Engineer: Which surface of the target does the binder cover?

Analyst: The antibody Fv covers a helix of the bacterial preprotein translocase subunit TatB, along with the following loop and neighbouring strands. All structures and binding outcomes here are model predictions, not laboratory measurements.

Engineer: The target sequence is: MVTIDARGLSCPIPVLKTKQAVKNKEKDLEIISDNNASMENILKYLRAEGYNFAVTEVEDDYIIKAKG

The starting design, numbered sequentially along each chain, is: VH: EVQLVESGGGLVQPGGSLRLSCAASGFTVSNYRIHWVRQAPGKGLEWVAYIRTSKGKNSYADSVKGRFTISADTSKNTAYLQMNSLRAEDTAVYYCAREDVQNPDIGALDYWGQGTLVTVSS VL: DIQMTQSPSSLSASVGDRVTITCRASQSIFSFLAWYQQKPGKAPKLLIYSASNLQSGVPSRFSGSRSGTDFTLTISSLQPEDFATYYCQQTFPYPFTFGQGTKVEIK

The two are predicted to dock like this:
């Protein structure tokens, strides 16, 4: 499982980091996001790539766990 | 003009098999996710399966897993649903529909065929 | 699996009425919801994607909104061509699931 800490990063960097992991054929991903817009954009990309996912909110952060 | 046309529906006995076709025009099937969605007479919509040919990915609803196989022939721009071990509860109109995976903001089924009826009856 | 509970199952309305249909998700799906219209003998037609975005070619009298896990389709002034069955669909994780449908009938 690969963990991507995308907190404090501005658009489009959180999605770009996720894209790189997908290009590397990583099947199990964890992405940490600190805002709703970034989180939803990551999920839209992962959905298009065929990943399934779940999201947990921890305080003001989103923890995305995805399986490809 | 984007169009999907289903064919291959018909009457079949329980335990039998049937293959549905979804012929696409106006777009290239390998650039989209192709879904099958069914609707039993007088009932709601039930998602069945999808295929993304360019990624070699497919997925099935639990109700059909192990019995149905989705495939595609990109040279014919056509998707298929092979249905085996058919049961009475598989009786439905079967629609194919597409999802635009290159515009991930949509994430919904933007074009549908007109459907083909499958009847599973003794 | 995510269950989509749609209400009401049917309603009767007159041309010109404001119509509201509700769909509730069994867990958070954020904005990942679509609405479809289906007329008898026809395939469903996409109306709304991502909870509130109007699909191209759909009249502006249709709108979608979200409050938490509750989603609403609104027809601001019902037209004769709007008598149909409406379905919501979650577009979040697999498997995809639809609501049971809401039939809108002429009064």
């Amino acid at each position: 499982m690969v963990t991507i800490d995308a907190r404090g990063l501005s658009c489009p960097i959180p999605v770009l980091k996720t894209k790189q992991a997908v290009k590397n054929k990583e099947k199990d991903l964890e992405i940490i996001s600190d805002n709703n817009a970034s989180m939803e954009n990551i999920l839209k990309y992962l959905r298009a790539e065929g990943y399934n996912f779940a999201v947990t909110e921890v305080e003001d952060d989103y923890i995305i766990k995805a399986k490809g | 003009e984007v169009q999907l046309v289903e064919s291959g529906g018909g009457l079949v006995q329980p335990g039998g098999s049937l293959r549905l076709s979804c012929a696409a025009s106006g777009f290239t099937v390998s650039n989209y996710r192709i879904h099958w969605v069914r609707q039993a007479p007088g009932k709601g919509l039930e998602w069945v399966a999808y295929i993304r040919t360019s990624k070699g990915k497919n997925s099935y609803a639990d109700s059909v897993k192990g019995r149905f196989t989705i495939s595609a022939d990109t040279s014919k721009n056509t998707a298929y649903l092979q249905m085996n071990s058919l049961r009475a509860e598989d009786t439905a109109v079967y629609y194919c529909a597409r999802e635009d995976v290159q515009n991930p903001d949509i994430g919904a089924l933007d074009y549908w065929g007109q459907g083909t009826l499958v009847t599973v009856s003794s | 699996d995510i269950q989509m509970t749609q209400s009401p199952s049917s309603l009767s309305a007159s041309v010109g009425d404001r119509v509201t249909i509700t769909c509730r998700a069994s867990q958070s799906i954020f904005s990942f919801l679509a609405w479809y219209q289906q007329k008898p003998g026809k395939a469903p037609k996409l109306l709304i994607y991502s909870a509130s975005n109007l699909q191209s070619g759909v009249p502006s009298r249709f709108s979608g909104s979200r409050s938490g896990t509750d989603f609403t389709l609104t027809i601001s002034s019902l037209q004769p061509e709007d008598f149909a069955t409406y379905y919501c669909q979650q577009t979040f994780p697999y498997p995809f699931t639809f609501g049971q449908g809401t039939k809108v009938e002429i009064k």

Round one mutates K to I at heavy-chain position 55 and F to D at light-chain position 30. What happens?

Analyst: K55 forms a salt bridge with target E49, while F30 rests on target M39, E40, L43 and V55. Predicted binding is much weaker. I55 still touches E49, but D30 brings negative charge beside E40. Repulsion and lost hydrophobic contact are plausible causes, though the mutations aren't separated.

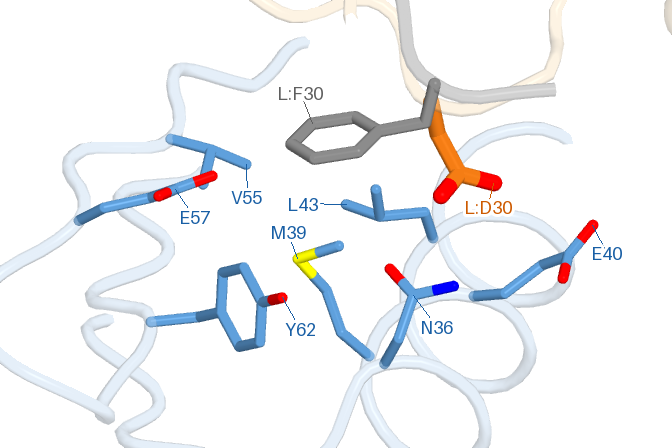
Light-chain F to D at position 30 near target M39, E40 and L43, with the old side chain gray, the new orange and target residues blue. Only one of the repeated predictions is pictured each time, with dashes for its possible hydrogen bonds; the text follows the consensus of the predictions, so the two can differ.

Engineer: What about heavy-chain Y to A at position 50 and G to D at 107?

Analyst: Y50 grazes target G50, and G107 grazes target R47. The pair is expected to reduce affinity. A50 loses contact, and D107's backbone hydrogen-bonds to R47. New salt bridges appear, but heavy-chain D105 loses its bridge to target K44, while heavy-chain P104 and light-chain T91 lose hydrogen bonds to R47. That exchange seems unfavorable.

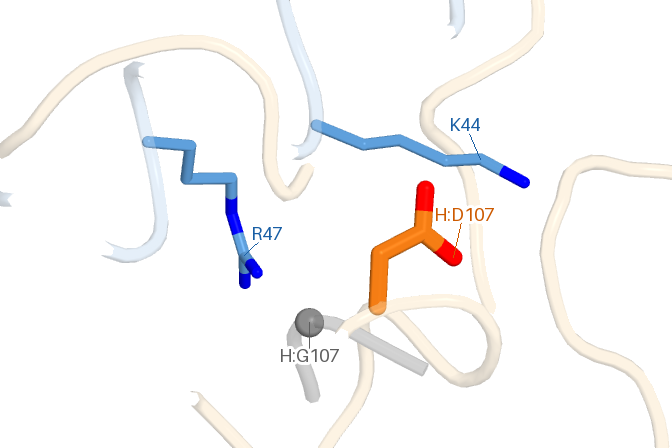
Heavy-chain G to D at position 107, with target K44 and R47.

Engineer: And G to T at heavy-chain position 107, with P to G at light-chain position 93?

Analyst: G107 brushes target R47, and P93 brushes target N52 and F53. This variant is far less likely to bind, by the model. T107 makes only glancing contact and G93 nothing steady. The same R47 hydrogen bonds disappear, perhaps through crowding or a looser light-chain loop.

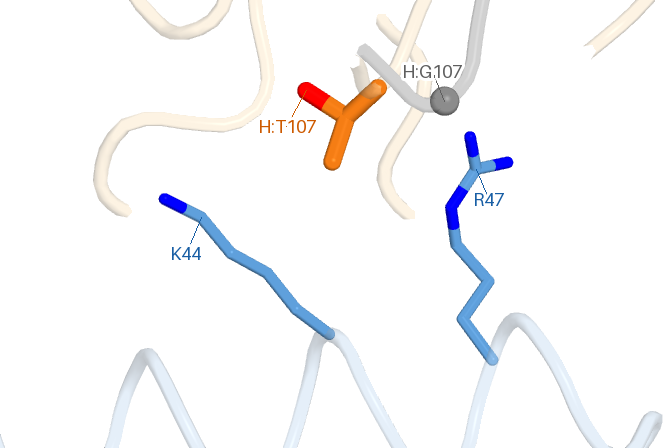
Heavy-chain G to T at position 107, with target K44 and R47.

Engineer: How does light-chain F to R at position 32 fare?

Analyst: F32 lies against target L43 and K44. The mutation is predicted to diminish binding sharply, and the model finds no reliable placement for the binder. Arginine probably suits this spot poorly, replacing a hydrophobic ring with positive charge beside a lysine.

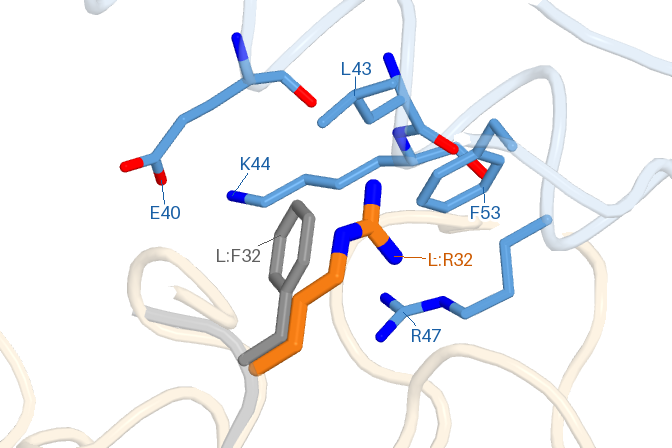
Light-chain F to R at position 32, overlaid on the earlier pose, with target L43, K44 and R47.

Engineer: What about light-chain P to A at position 93 alone?

Analyst: P93 only skims target N52 and F53. Alanine is far inferior by the score. It makes no lasting contact, while light-chain F92 leaves target L43 and light-chain Y94 loses its backbone hydrogen bond to N52. A small residue may support this loop poorly.

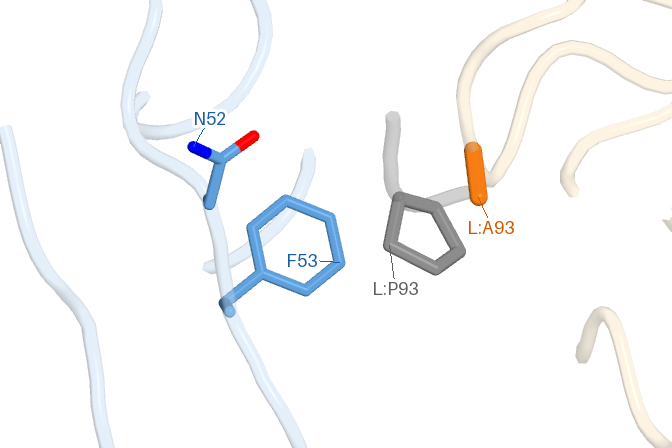
Light-chain P to A at position 93, with target N52 and F53.

Engineer: Next is heavy-chain R to I at position 33.

Analyst: R33 hydrogen-bonds to the backbone of target R47 and A48. Predicted binding becomes much weaker. I33 has no steady contact, and heavy-chain P104 and light-chain T91 lose their bonds to R47. Arginine's long, hydrogen-donating side chain probably anchors the end of the helix.

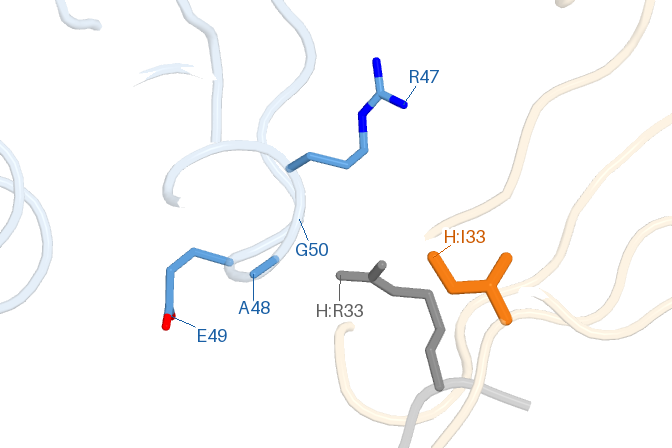
Heavy-chain R to I at position 33, with target R47 and A48.

Engineer: Suppose it is R to W at heavy-chain position 33, with F to L at light-chain position 92?

Analyst: R33 holds that backbone, and F92 contacts target L43 and F53. The combination is expected to reduce affinity greatly. L92 keeps both partners, whereas W33 merely leans on target A48. The missing hydrogen bonds are a likely cause, though leucine may contribute.

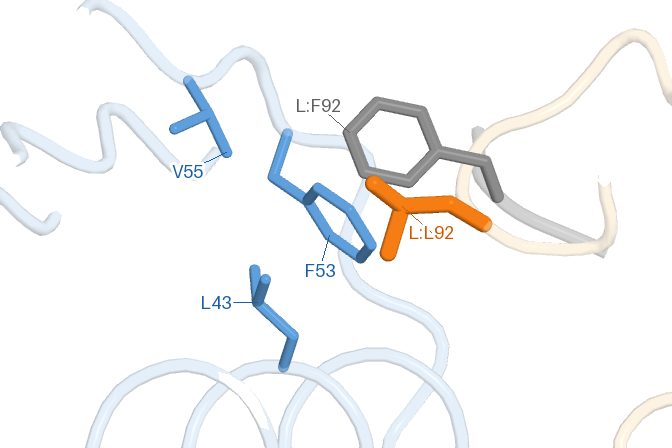
Light-chain F to L at position 92, with target L43, F53 and V55.

Engineer: And heavy-chain R to I at position 33 with Y to F at 50?

Analyst: R33 bonds to the helix end, and Y50 lightly touches target G50. By the model, this design is much less likely to bind. Neither replacement keeps steady contact. Heavy-chain R52 picks up the backbone of target R47, apparently without making up for R33.

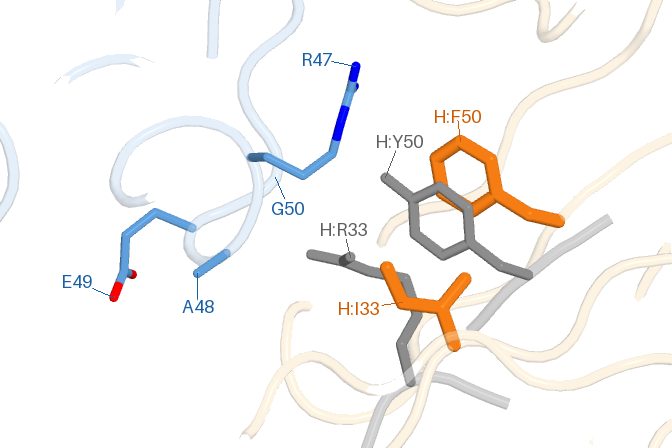
Heavy-chain R to I at position 33 and Y to F at 50, with target R47, A48 and G50.

Engineer: What follows from heavy-chain R to M at position 33 and K to N at 55?

Analyst: The originals bond to the helix backbone and target E49, respectively. The result is inferior by the score. M33 sits against target A48, and N55 hardly reaches E49. Heavy-chain Y50 gains a hydrogen bond to target G50's backbone, but methionine cannot supply arginine's bonds, which may explain the drop.

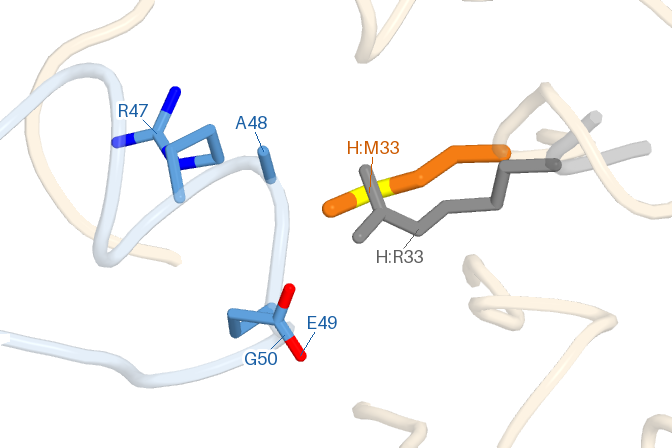
Heavy-chain R to M at position 33, with target R47 and A48.

Engineer: How about light-chain F to Y at position 92 and P to I at 93?

Analyst: F92 meets target L43 and F53, and P93 brushes target N52 and F53. Together the mutations are predicted to boost binding, and this becomes the current lead. Y92 rests on F53, I93 grazes it, and light-chain S31 gains a backbone hydrogen bond to target E40, although light-chain Y94 loses its bond to N52. The loop may sit better, but neither mutation can be credited alone.

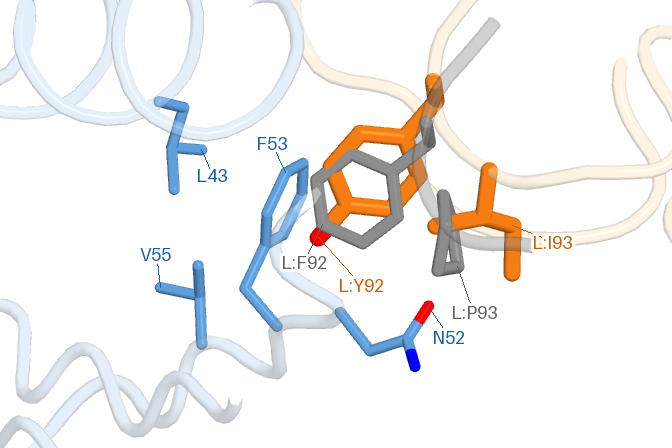
Light-chain F to Y at position 92 and P to I at 93, with target L43, N52 and F53.

Engineer: On that lead, what about K to P at heavy-chain position 57 and T to S at light-chain position 91?

Analyst: K57 lies against target G50 and hydrogen-bonds to its backbone. T91 bonds to target R47 through both backbone and side chain. Predicted binding is far weaker, with no dependable pose. Proline cannot donate lysine's hydrogen bond, and serine lacks threonine's methyl group. Either could matter.

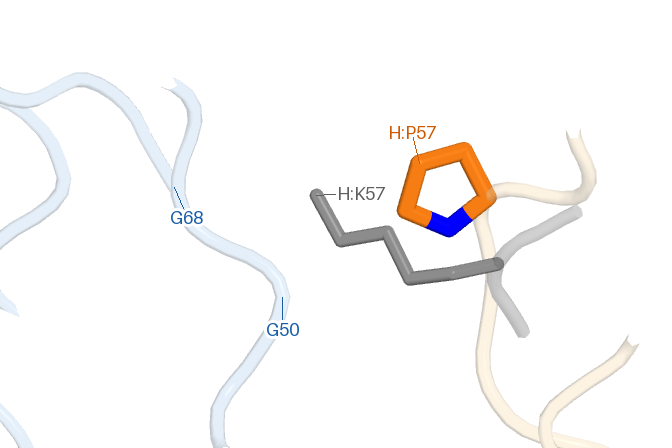
Heavy-chain K to P at position 57, overlaid on the earlier pose, with target G50 and G68.

Engineer: And K to R at heavy-chain position 57, with F to L at light-chain position 30?

Analyst: K57 holds target G50, while F30 covers target M39, E40 and V55. These mutations are expected to reduce affinity severely. The binder's placement is too uncertain to read contacts from. Both swaps preserve chemical character, so shape may matter at one site or both.

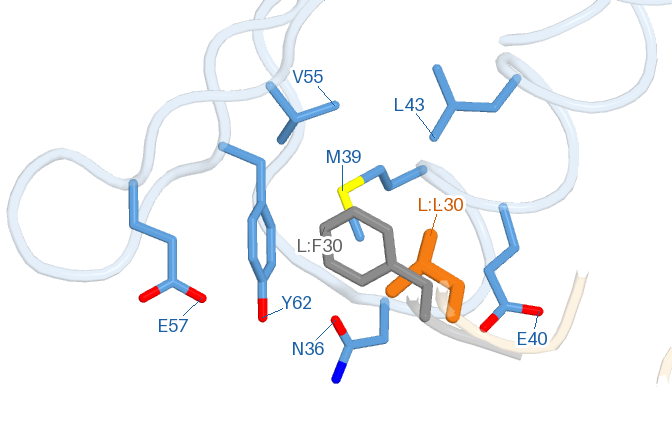
Light-chain F to L at position 30, with target M39, E40 and V55.

Engineer: What does G to D at heavy-chain position 107 do alongside T to D at light-chain position 91?

Analyst: G107 skims target R47, and T91 hydrogen-bonds to it. The variant is less likely to bind, by the model. Neither aspartate forms a salt bridge with R47, and D91 keeps only the backbone bond. Heavy-chain D105 also loses its bridge to target K44, so the added charge seems to disturb existing pairings.

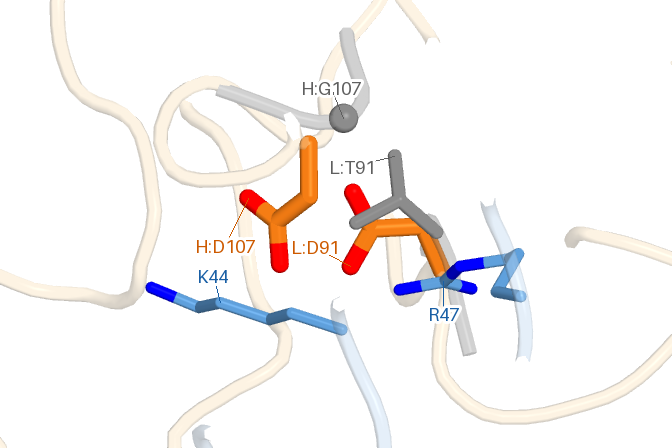
Light-chain T to D at position 91 and heavy-chain G to D at 107, with target K44 and R47.

Engineer: Then heavy-chain K to H at position 57 and P to W at 104?

Analyst: K57 bonds to target G50. P104 touches target K44, and its backbone hydrogen-bonds to target R47. The pair is predicted to diminish binding substantially. W104 spreads across target N41, K44, Y45 and A48, but both original hydrogen bonds vanish. Broader contact apparently does not compensate.

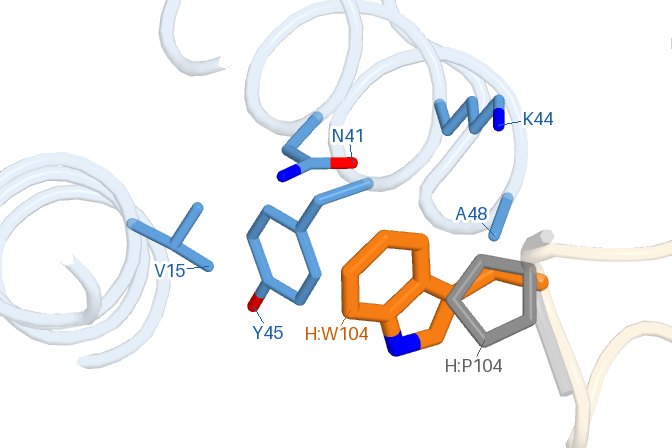
Heavy-chain P to W at position 104, with target N41, K44, Y45 and A48.

Engineer: What about light-chain F to Y at position 30?

Analyst: F30 sits on target M39, E40 and V55. Tyrosine is expected to enhance affinity, and the current lead now includes it. Y30 keeps those contacts, reaches target Y62 and hydrogen-bonds to target E57. The likely benefit is a hydroxyl that finds a polar partner while the ring still covers the hydrophobic patch.

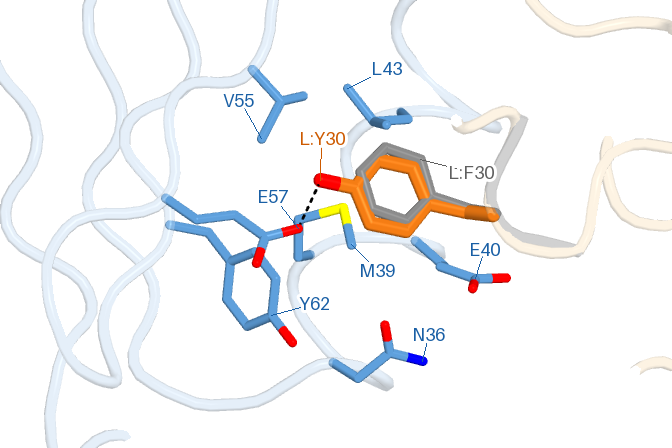
Light-chain F to Y at position 30, with target M39, E40, V55, E57 and Y62.

Engineer: Next come R to D at heavy-chain position 52 and Y to F at light-chain position 94.

Analyst: R52 just brushes target A48, and Y94 has no steady contact in this lead. Predicted binding is stronger, so both mutations carry forward. D52 still only brushes A48, and F94 stays clear. Heavy-chain K55 trades its salt bridge with target E49 for simple packing. These contacts don't explain the gain.

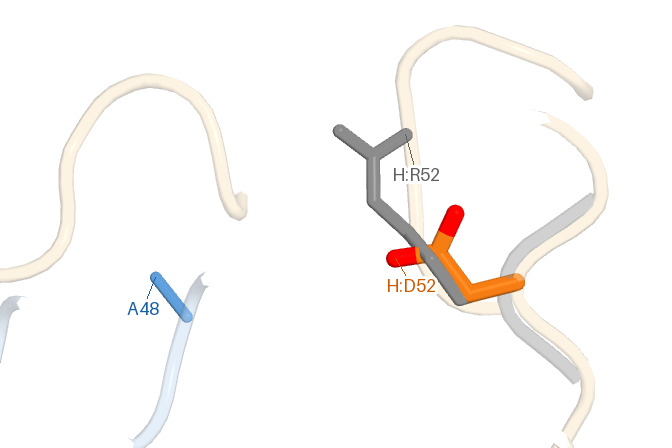
Heavy-chain R to D at position 52, with target A48.

Engineer: How do heavy-chain P to G at position 104 and G to H at 107 fare?

Analyst: P104 contacts target K44 and bonds to target R47, which G107 grazes. This design is markedly inferior by the score. H107 lies against both and bonds to K44's backbone, but G104 scarcely touches the target. Heavy-chain D105 loses its salt bridge, and light-chain T91 its side-chain bond. Flexibility or crowding may unsettle the loop.

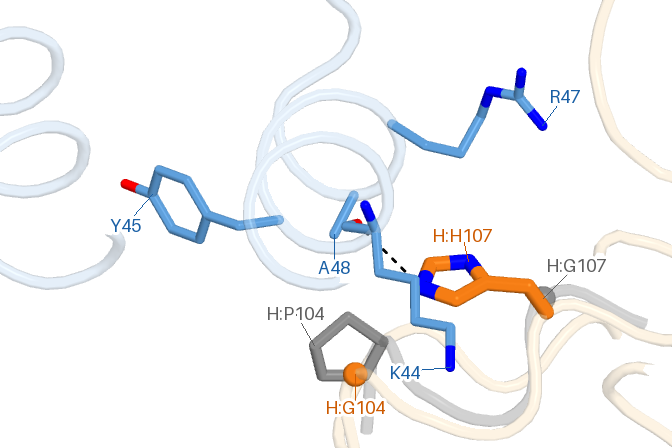
Heavy-chain P to G at position 104 and G to H at 107, with target K44 and R47.

Engineer: And light-chain I to V at position 93?

Analyst: I93 now rests against target F53. Predicted binding is essentially unchanged, and the current lead keeps isoleucine. V93 makes the same contact, suggesting that either branched hydrophobic side chain suffices.

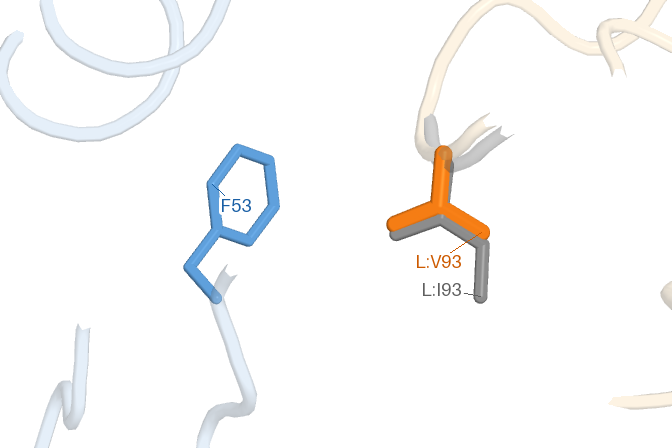
Light-chain I to V at position 93, with target F53.

Engineer: Which design is best overall?

Analyst: The one with heavy-chain D52 and light-chain Y30, Y92, I93 and F94. Its predicted binding is much stronger than the starting design's, and its interface is confidently modelled.

Its sequence is: VH: EVQLVESGGGLVQPGGSLRLSCAASGFTVSNYRIHWVRQAPGKGLEWVAYIDTSKGKNSYADSVKGRFTISADTSKNTAYLQMNSLRAEDTAVYYCAREDVQNPDIGALDYWGQGTLVTVSS VL: DIQMTQSPSSLSASVGDRVTITCRASQSIYSFLAWYQQKPGKAPKLLIYSASNLQSGVPSRFSGSRSGTDFTLTISSLQPEDFATYYCQQTYIFPFTFGQGTKVEIK

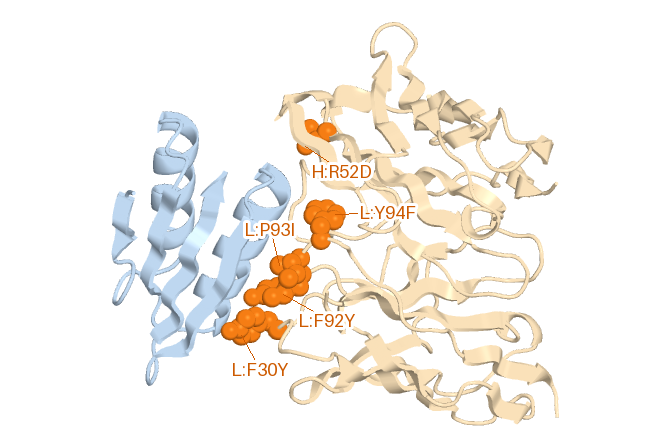
The final complex, with the target pale blue, the binder pale orange and side chains that differ from the start as orange spheres.

Engineer: So what does this target want from a binder?

Analyst: The predictions favor aromatic cover and well-placed hydrogen bonds. In the light chain, Y30 spans target M39 and V55 and bonds to E57, F32 covers target L43 and K44, and Y92 and a branched hydrophobic residue at 93 meet target F53. Light-chain S31 and R66 engage target E40, and T91 holds target R47.

In the heavy chain, they favor R33 and K57 donating hydrogen bonds to the target backbone, P104 against the helix, and acidic D105 opposite target K44. They disfavor hydrophobic replacements for heavy-chain R33, arginine at light-chain 32 and small residues at light-chain 93. Acid at light-chain 30 and anything larger than glycine at heavy-chain 107 also look best avoided, though those appear only alongside other mutations.